The starting design is a nanobody modelled against prophage pi2 protein 38 from Lactobacillales, possibly a single domain of that protein.

Target: MNISELRETLGTLDIPVRYRAFNVGEVPGLPYLLYYTTDNQGTLKADNHNYAKVYNLTLELYSEEKDLELEEKLEALLDMNNIEYDTFESYLDTESMYEVAYDITI

Starting nanobody: QVQLQESGGGLVQAGGSLRVSCAASGRNPDRLNMAWFRQAPGKEREFLAAMNRFGDTGYGDSVRGRFTISRDYAKNSVDLQLDGLRPEDTAVYYCAAAHHGLGLDDPGRLAYWGQGTQVTVSS

Residues are numbered sequentially along each chain, not by an antibody scheme. All structures and outcomes here are computer predictions, and none is a laboratory measurement.

Arg31 in the nanobody's CDR1 forms salt bridges with the target's Glu60 and Glu99. In CDR2, Arg53 also pairs with target Glu60, Asp56 pairs with target Arg20, and Phe54 rests against target Arg20, Ala21 and Tyr36. CDR3 stretches from the target's loop around Glu26 and Pro28 to its helical Thr94 and Glu95. Each round edits the nanobody and compares the result with the baseline, the best design so far.

## Round 1

Is predicted binding lower or higher after Leu102Ile? Higher, and the edit is kept. Both side chains at this CDR3 position pack against the target's Pro28 and Tyr32, while the binder's His99 loses its packing on target Glu95. Isoleucine branches closer to the backbone and may fit differently, but the contacts do not explain the gain.

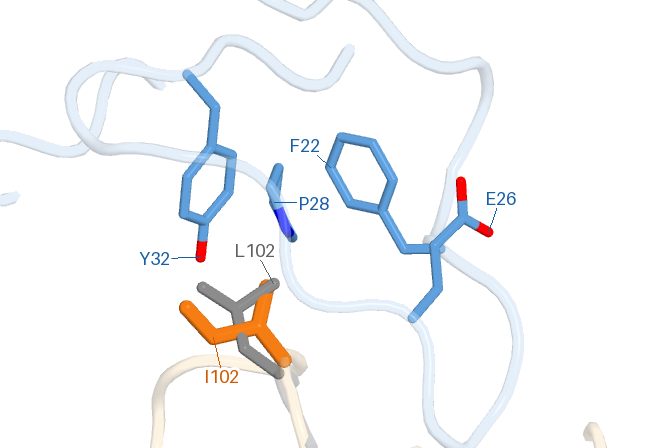
Leu102Ile near Pro28 and Tyr32, with the old side chain gray, the new one orange and target residues blue. Throughout, dashed lines are the polar contacts of just the one model drawn; the description keeps to bonds found in a majority of the models.

## Round 2

How does Arg31Gly + Thr57Ile + Ile102Phe alter recognition of the target? It is predicted to worsen, so the baseline stays. Gly31 gives up the salt bridge to target Glu60, and CDR2 position 57 only grazes target Val24 either way. Phe102 keeps the old packing and adds target Val27. The lost charge pair is a plausible cause, though the edits cannot be separated.

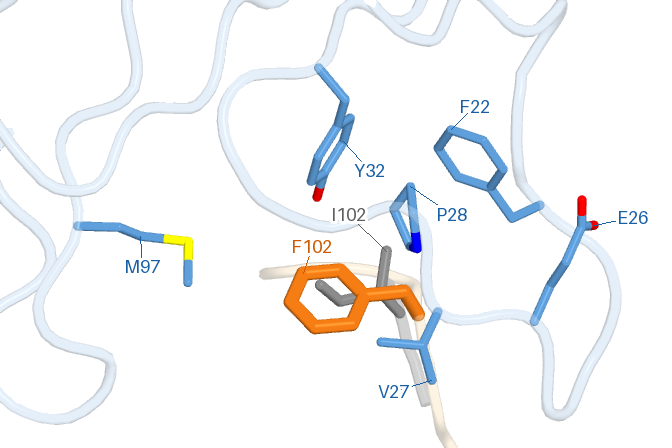
Ile102Phe beside the target's Val27, Pro28 and Tyr32.

## Round 3

Is Gly103Ser likely to strengthen binding? No, it probably weakens it greatly, and it is dropped. Gly103 in CDR3 forms a backbone-to-backbone hydrogen bond with target Glu26; with serine, the model cannot place the nanobody reliably. This close approach may need glycine's small size or its freedom to bend.

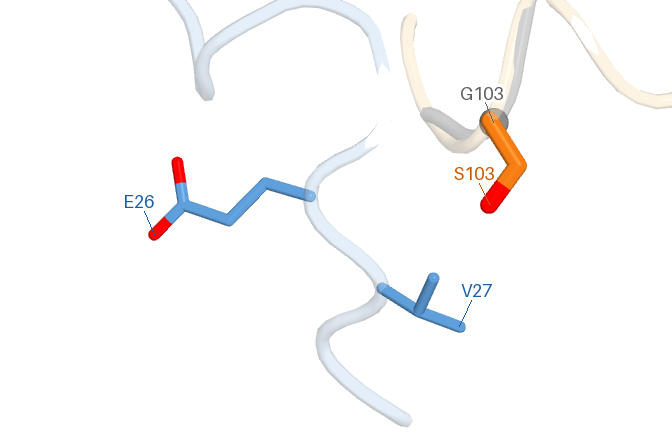
Gly103Ser beside the target's Glu26 and Val27.

## Round 4

Does predicted binding fall or rise after Asp56Gly + Arg109Met + Tyr112Ile? It rises, and all three edits carry forward. Gly56 surrenders the salt bridge to target Arg20. In CDR3, Met109 only brushes target Val27, where arginine packed, and Ile112 meets target Thr94 as tyrosine did. The binder's Ala98 and His99 gain packing on target Glu95, while Ala111 loses it. No single edit can be credited, but the Arg20 salt bridge appears dispensable here.

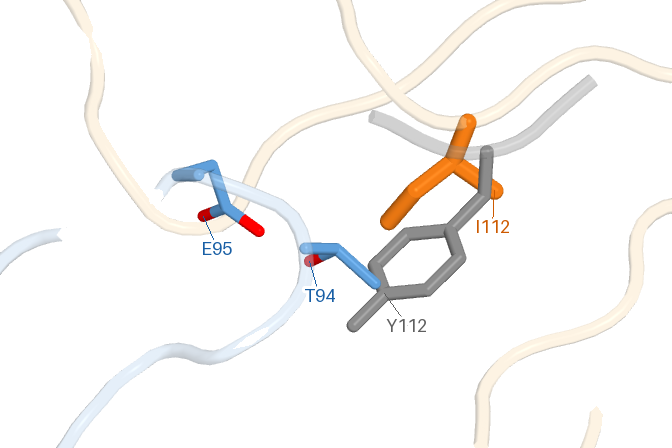
Tyr112Ile beside the target's Thr94 and Glu95.

## Round 5

What does Arg31Ser do to recognition? In the model it becomes far worse, so arginine stays. Arg31 bridges the target's Glu60 and Glu99, whereas serine makes no lasting contact. The binder's Leu104 also trades its backbone hydrogen bond with target Val24 for packing. A short, neutral side chain presumably cannot serve this acidic patch.

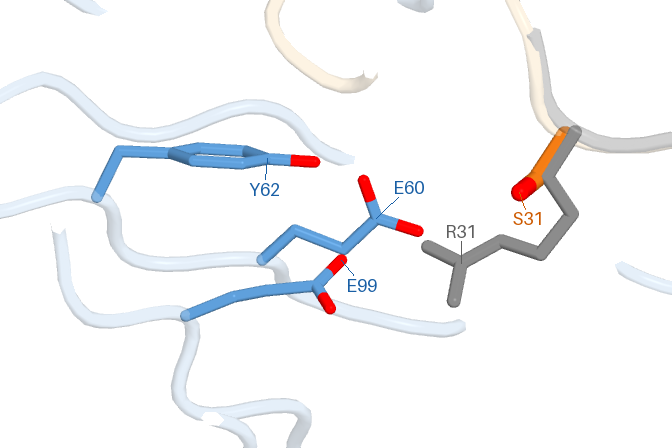
Arg31Ser with the target's Glu60, Tyr62 and Glu99.

## Round 6

Should Gly58Met + His100Tyr + Ile112Asn be expected to strengthen binding? No, the prediction is much weaker, and the set is discarded. In the baseline, CDR2's Gly58 skims target Val24, CDR3's His100 packs on target Glu95 and Met97 with a backbone hydrogen bond to Glu95, and Ile112 meets target Thr94. The variant has no dependable pose. Added bulk at 58 or 100, or polarity at 112, could be responsible.

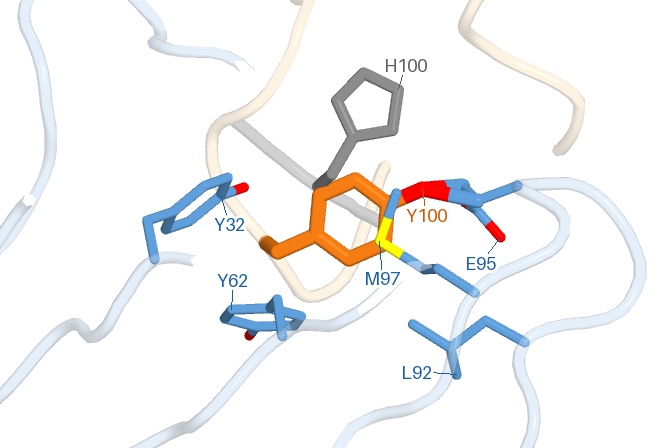
His100Tyr near the target's Tyr62, Glu95 and Met97.

## Round 7

Is computed binding lower or higher with Ala98Tyr? Much lower, and the baseline holds. Ala98, near the start of CDR3, packs against target Glu95, but with tyrosine no convincing complex emerges. The large ring may crowd the interface or disturb the base of the loop.

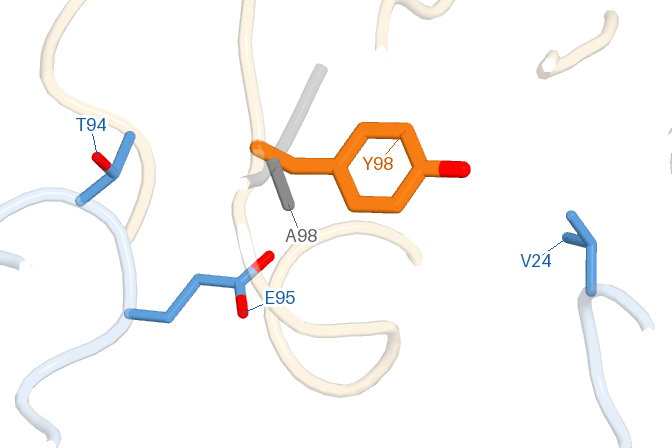
Ala98Tyr with the target's Val24, Thr94 and Glu95.

## Round 8

How does Arg31Tyr change recognition? The prediction worsens, and the edit is set aside. Both salt bridges, to target Glu60 and Glu99, disappear, and tyrosine finds no stable partner. New packing of the binder's Phe47 on target Val24 does not make up the difference. Since both small serine and large tyrosine fall short, positive charge probably matters here.

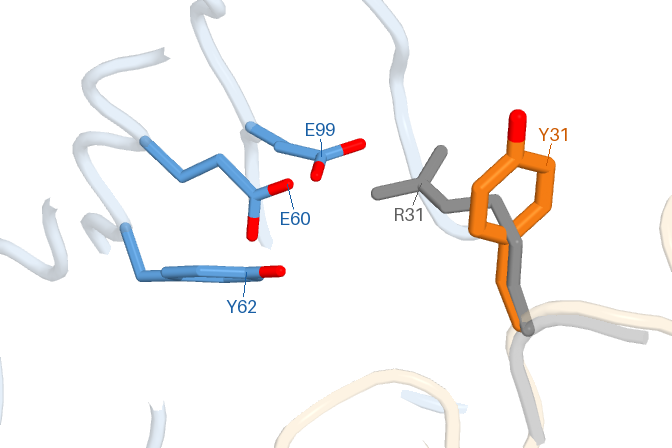
Arg31Tyr with the target's Glu60, Tyr62 and Glu99.

## Round 9

Is Arg31Trp + Arg53Gln + Leu104Ser likely to tighten binding? No, it is predicted to be far weaker and is not kept. The edits remove both arginines that pair with target Glu60 and replace CDR3's Leu104, whose backbone bonds to target Val24. The resulting pose is uncertain. Leaving the acidic patch without partners is a reasonable explanation, although the serine may contribute.

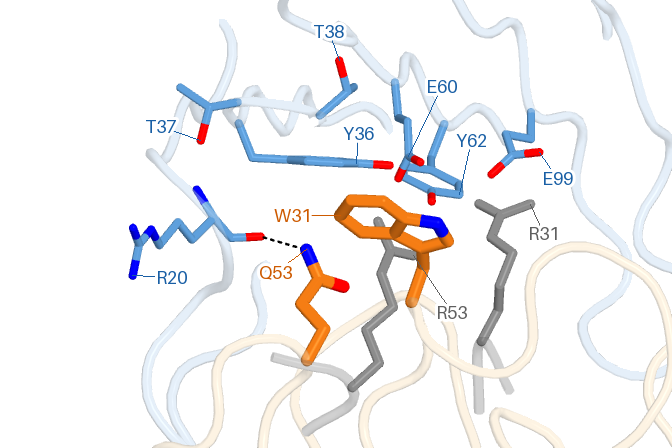
Arg31Trp + Arg53Gln near the target's Tyr36, Glu60 and Glu99.

## Round 10

Is predicted binding lower or higher after Ile112Tyr? Higher, so the original tyrosine returns to the baseline. Both residues pack on target Thr94, and packing on target Glu95 shifts from the binder's Ala98 back to Ala111. The broad ring may suit this helical surface better. This suggests that round 4 gained through Asp56Gly, Arg109Met or both, in spite of the isoleucine.

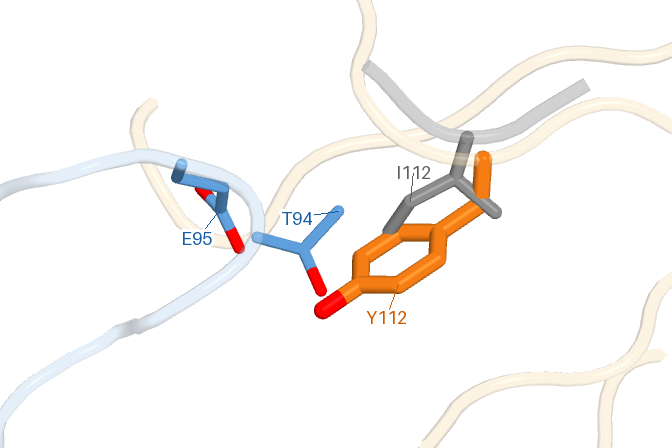
Ile112Tyr beside the target's Thr94 and Glu95.

## Round 11

How does Gly58Tyr affect recognition? Modelled recognition deteriorates sharply, and glycine stays. Tyrosine packs on target Val24, which glycine hardly reaches, and the binder's Asp105 joins it. However, the binder's Ala50 and Asn52 lose their packing on target Val24 and Ala21, and Gly103 loses its backbone bond to target Glu26. The added bulk seems to push the target loop out of its fit.

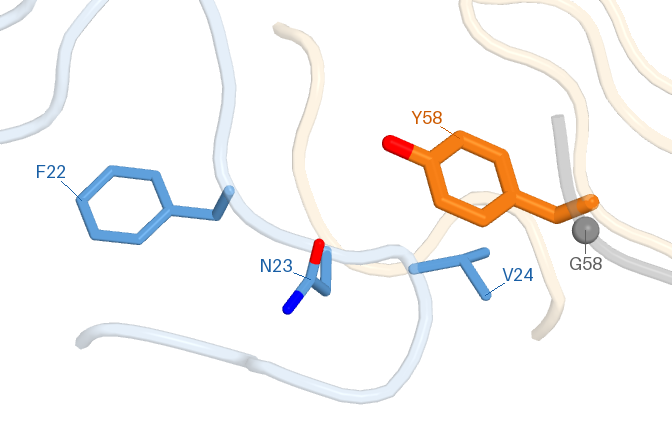
Gly58Tyr beside the target's Phe22, Asn23 and Val24.

## Round 12

Is Gly56Asp + His100Gly + Leu104Arg likely to strengthen binding? No, it probably weakens it severely, and the baseline is unchanged. Gly56 only grazes target Val24, but His100 packs on target Tyr62, Glu95 and Met97, and Leu104's backbone bonds to Val24. No trustworthy pose is found for the variant. The starting design tolerates Asp56, so suspicion falls on the missing histidine ring or the new charge beside a hydrophobic valine.

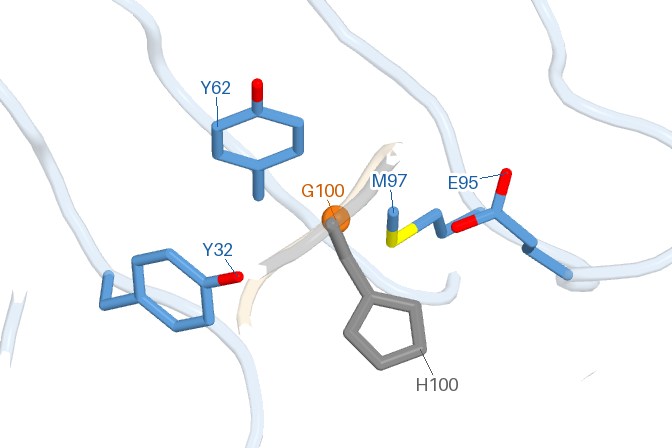
His100Gly near the target's Tyr62, Glu95 and Met97.

## Round 13

Does Ile102Met lower or raise predicted binding? It raises it, and the edit is kept. Methionine retains the packing on target Pro28 and Tyr32 and extends it to Gly29 and Leu30. New hydrogen bonds join the binder's Gln1 to target Asp93, its Gly101 backbone to target Tyr32, and its Tyr112 to target Glu95. A long, flexible hydrophobic chain may follow this loop more closely than a branched one.

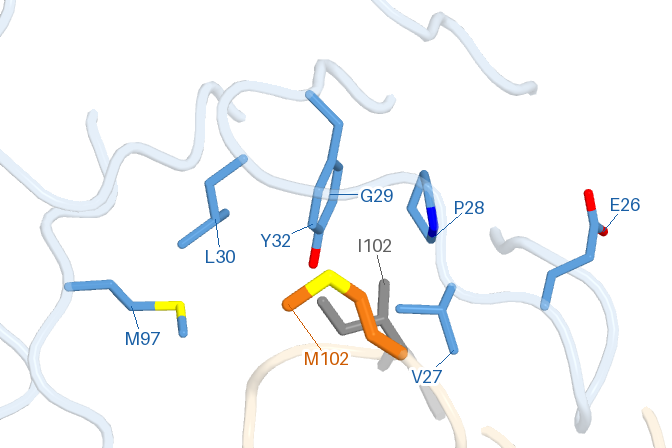
Ile102Met among the target's Pro28, Gly29, Leu30 and Tyr32.

## Round 14

How does His99Arg alter recognition? It is predicted to become much worse, so histidine stays in this CDR3 position. Arginine keeps the packing and backbone bond with target Glu95 and reaches Leu92, but it loses histidine's side-chain hydrogen bond and forms no salt bridge. Hydrogen bonds from the binder's Gln1, Arg27 and His100 to target Asp93, Tyr91 and Glu95, respectively, also vanish. Fit apparently matters more here than opposite charge.

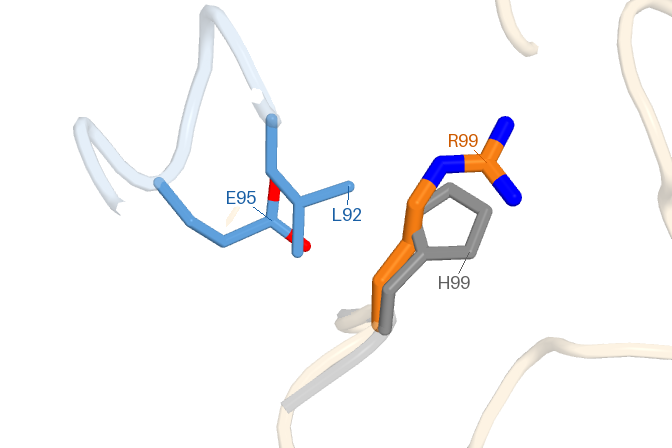
His99Arg beside the target's Leu92 and Glu95.

## Round 15

Can Ala111Leu be expected to strengthen binding? No, predicted binding drops steeply, and the edit is dropped. Ala111 in CDR3 packs against target Glu95, and with leucine the model settles on no reliable arrangement. As at position 98, there may be room only for a small side chain.

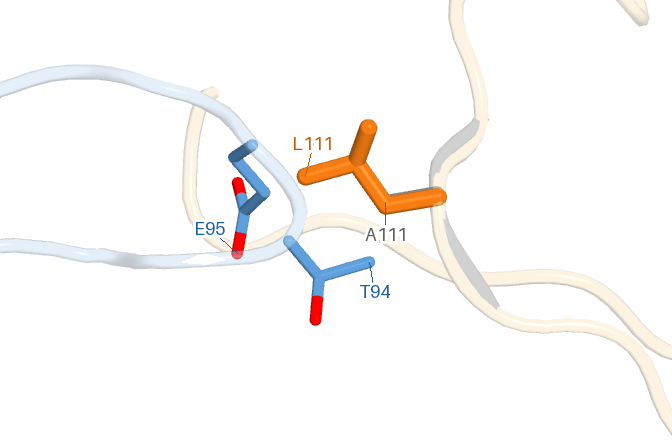
Ala111Leu, laid onto the earlier design's pose, beside the target's Thr94 and Glu95.

## Round 16

Is modelled binding lower or higher after Phe54Pro? Far lower, so phenylalanine stays. Its ring in CDR2 lies against target Arg20 and Tyr36, while the proline variant cannot be positioned with confidence. Proline removes that aromatic surface and constrains the backbone, and either could explain the loss.

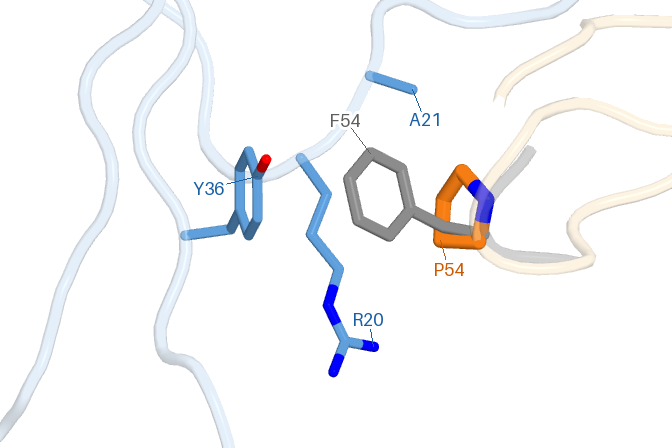
Phe54Pro, laid onto the earlier design's pose, near the target's Arg20, Ala21 and Tyr36.

## The best design

The best design comes from round 13 and differs from the start by Asp56Gly + Leu102Met + Arg109Met. Its interface is confidently modelled, and its predicted binding is far better than the starting design's.

Final nanobody: QVQLQESGGGLVQAGGSLRVSCAASGRNPDRLNMAWFRQAPGKEREFLAAMNRFGGTGYGDSVRGRFTISRDYAKNSVDLQLDGLRPEDTAVYYCAAAHHGMGLDDPGMLAYWGQGTQVTVSS

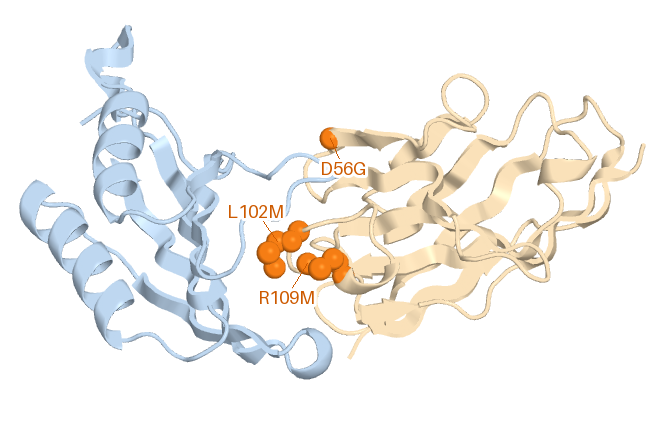
The final complex, with the target pale blue, the binder pale orange and side chains that differ from the start as orange spheres.

## What the target wants

The predictions favor positive charge facing the target's acidic Glu60 and Glu99. The binder's Arg31 is the clearest case, and Arg53 also pairs with Glu60, though it is never edited alone. Beside them, aromatic Phe54 covers target Arg20 and Tyr36.

Along the target's loop from Val24 to Leu30 and the nearby Tyr32, they favor a flexible hydrophobic residue at binder position 102, with methionine the best tried, and glycine at 103 for the backbone bond to Glu26. Around target Thr94, Glu95 and Met97, they favor keeping the binder's His99, His100 and Tyr112, which supply both ring packing and hydrogen bonds.

The predictions argue against neutral replacements for Arg31, proline at 54, arginine at 99, and added bulk at the binder's small Gly58, Ala98, Gly103 and Ala111. A new contact is unlikely to help if it displaces those that already hold the interface together.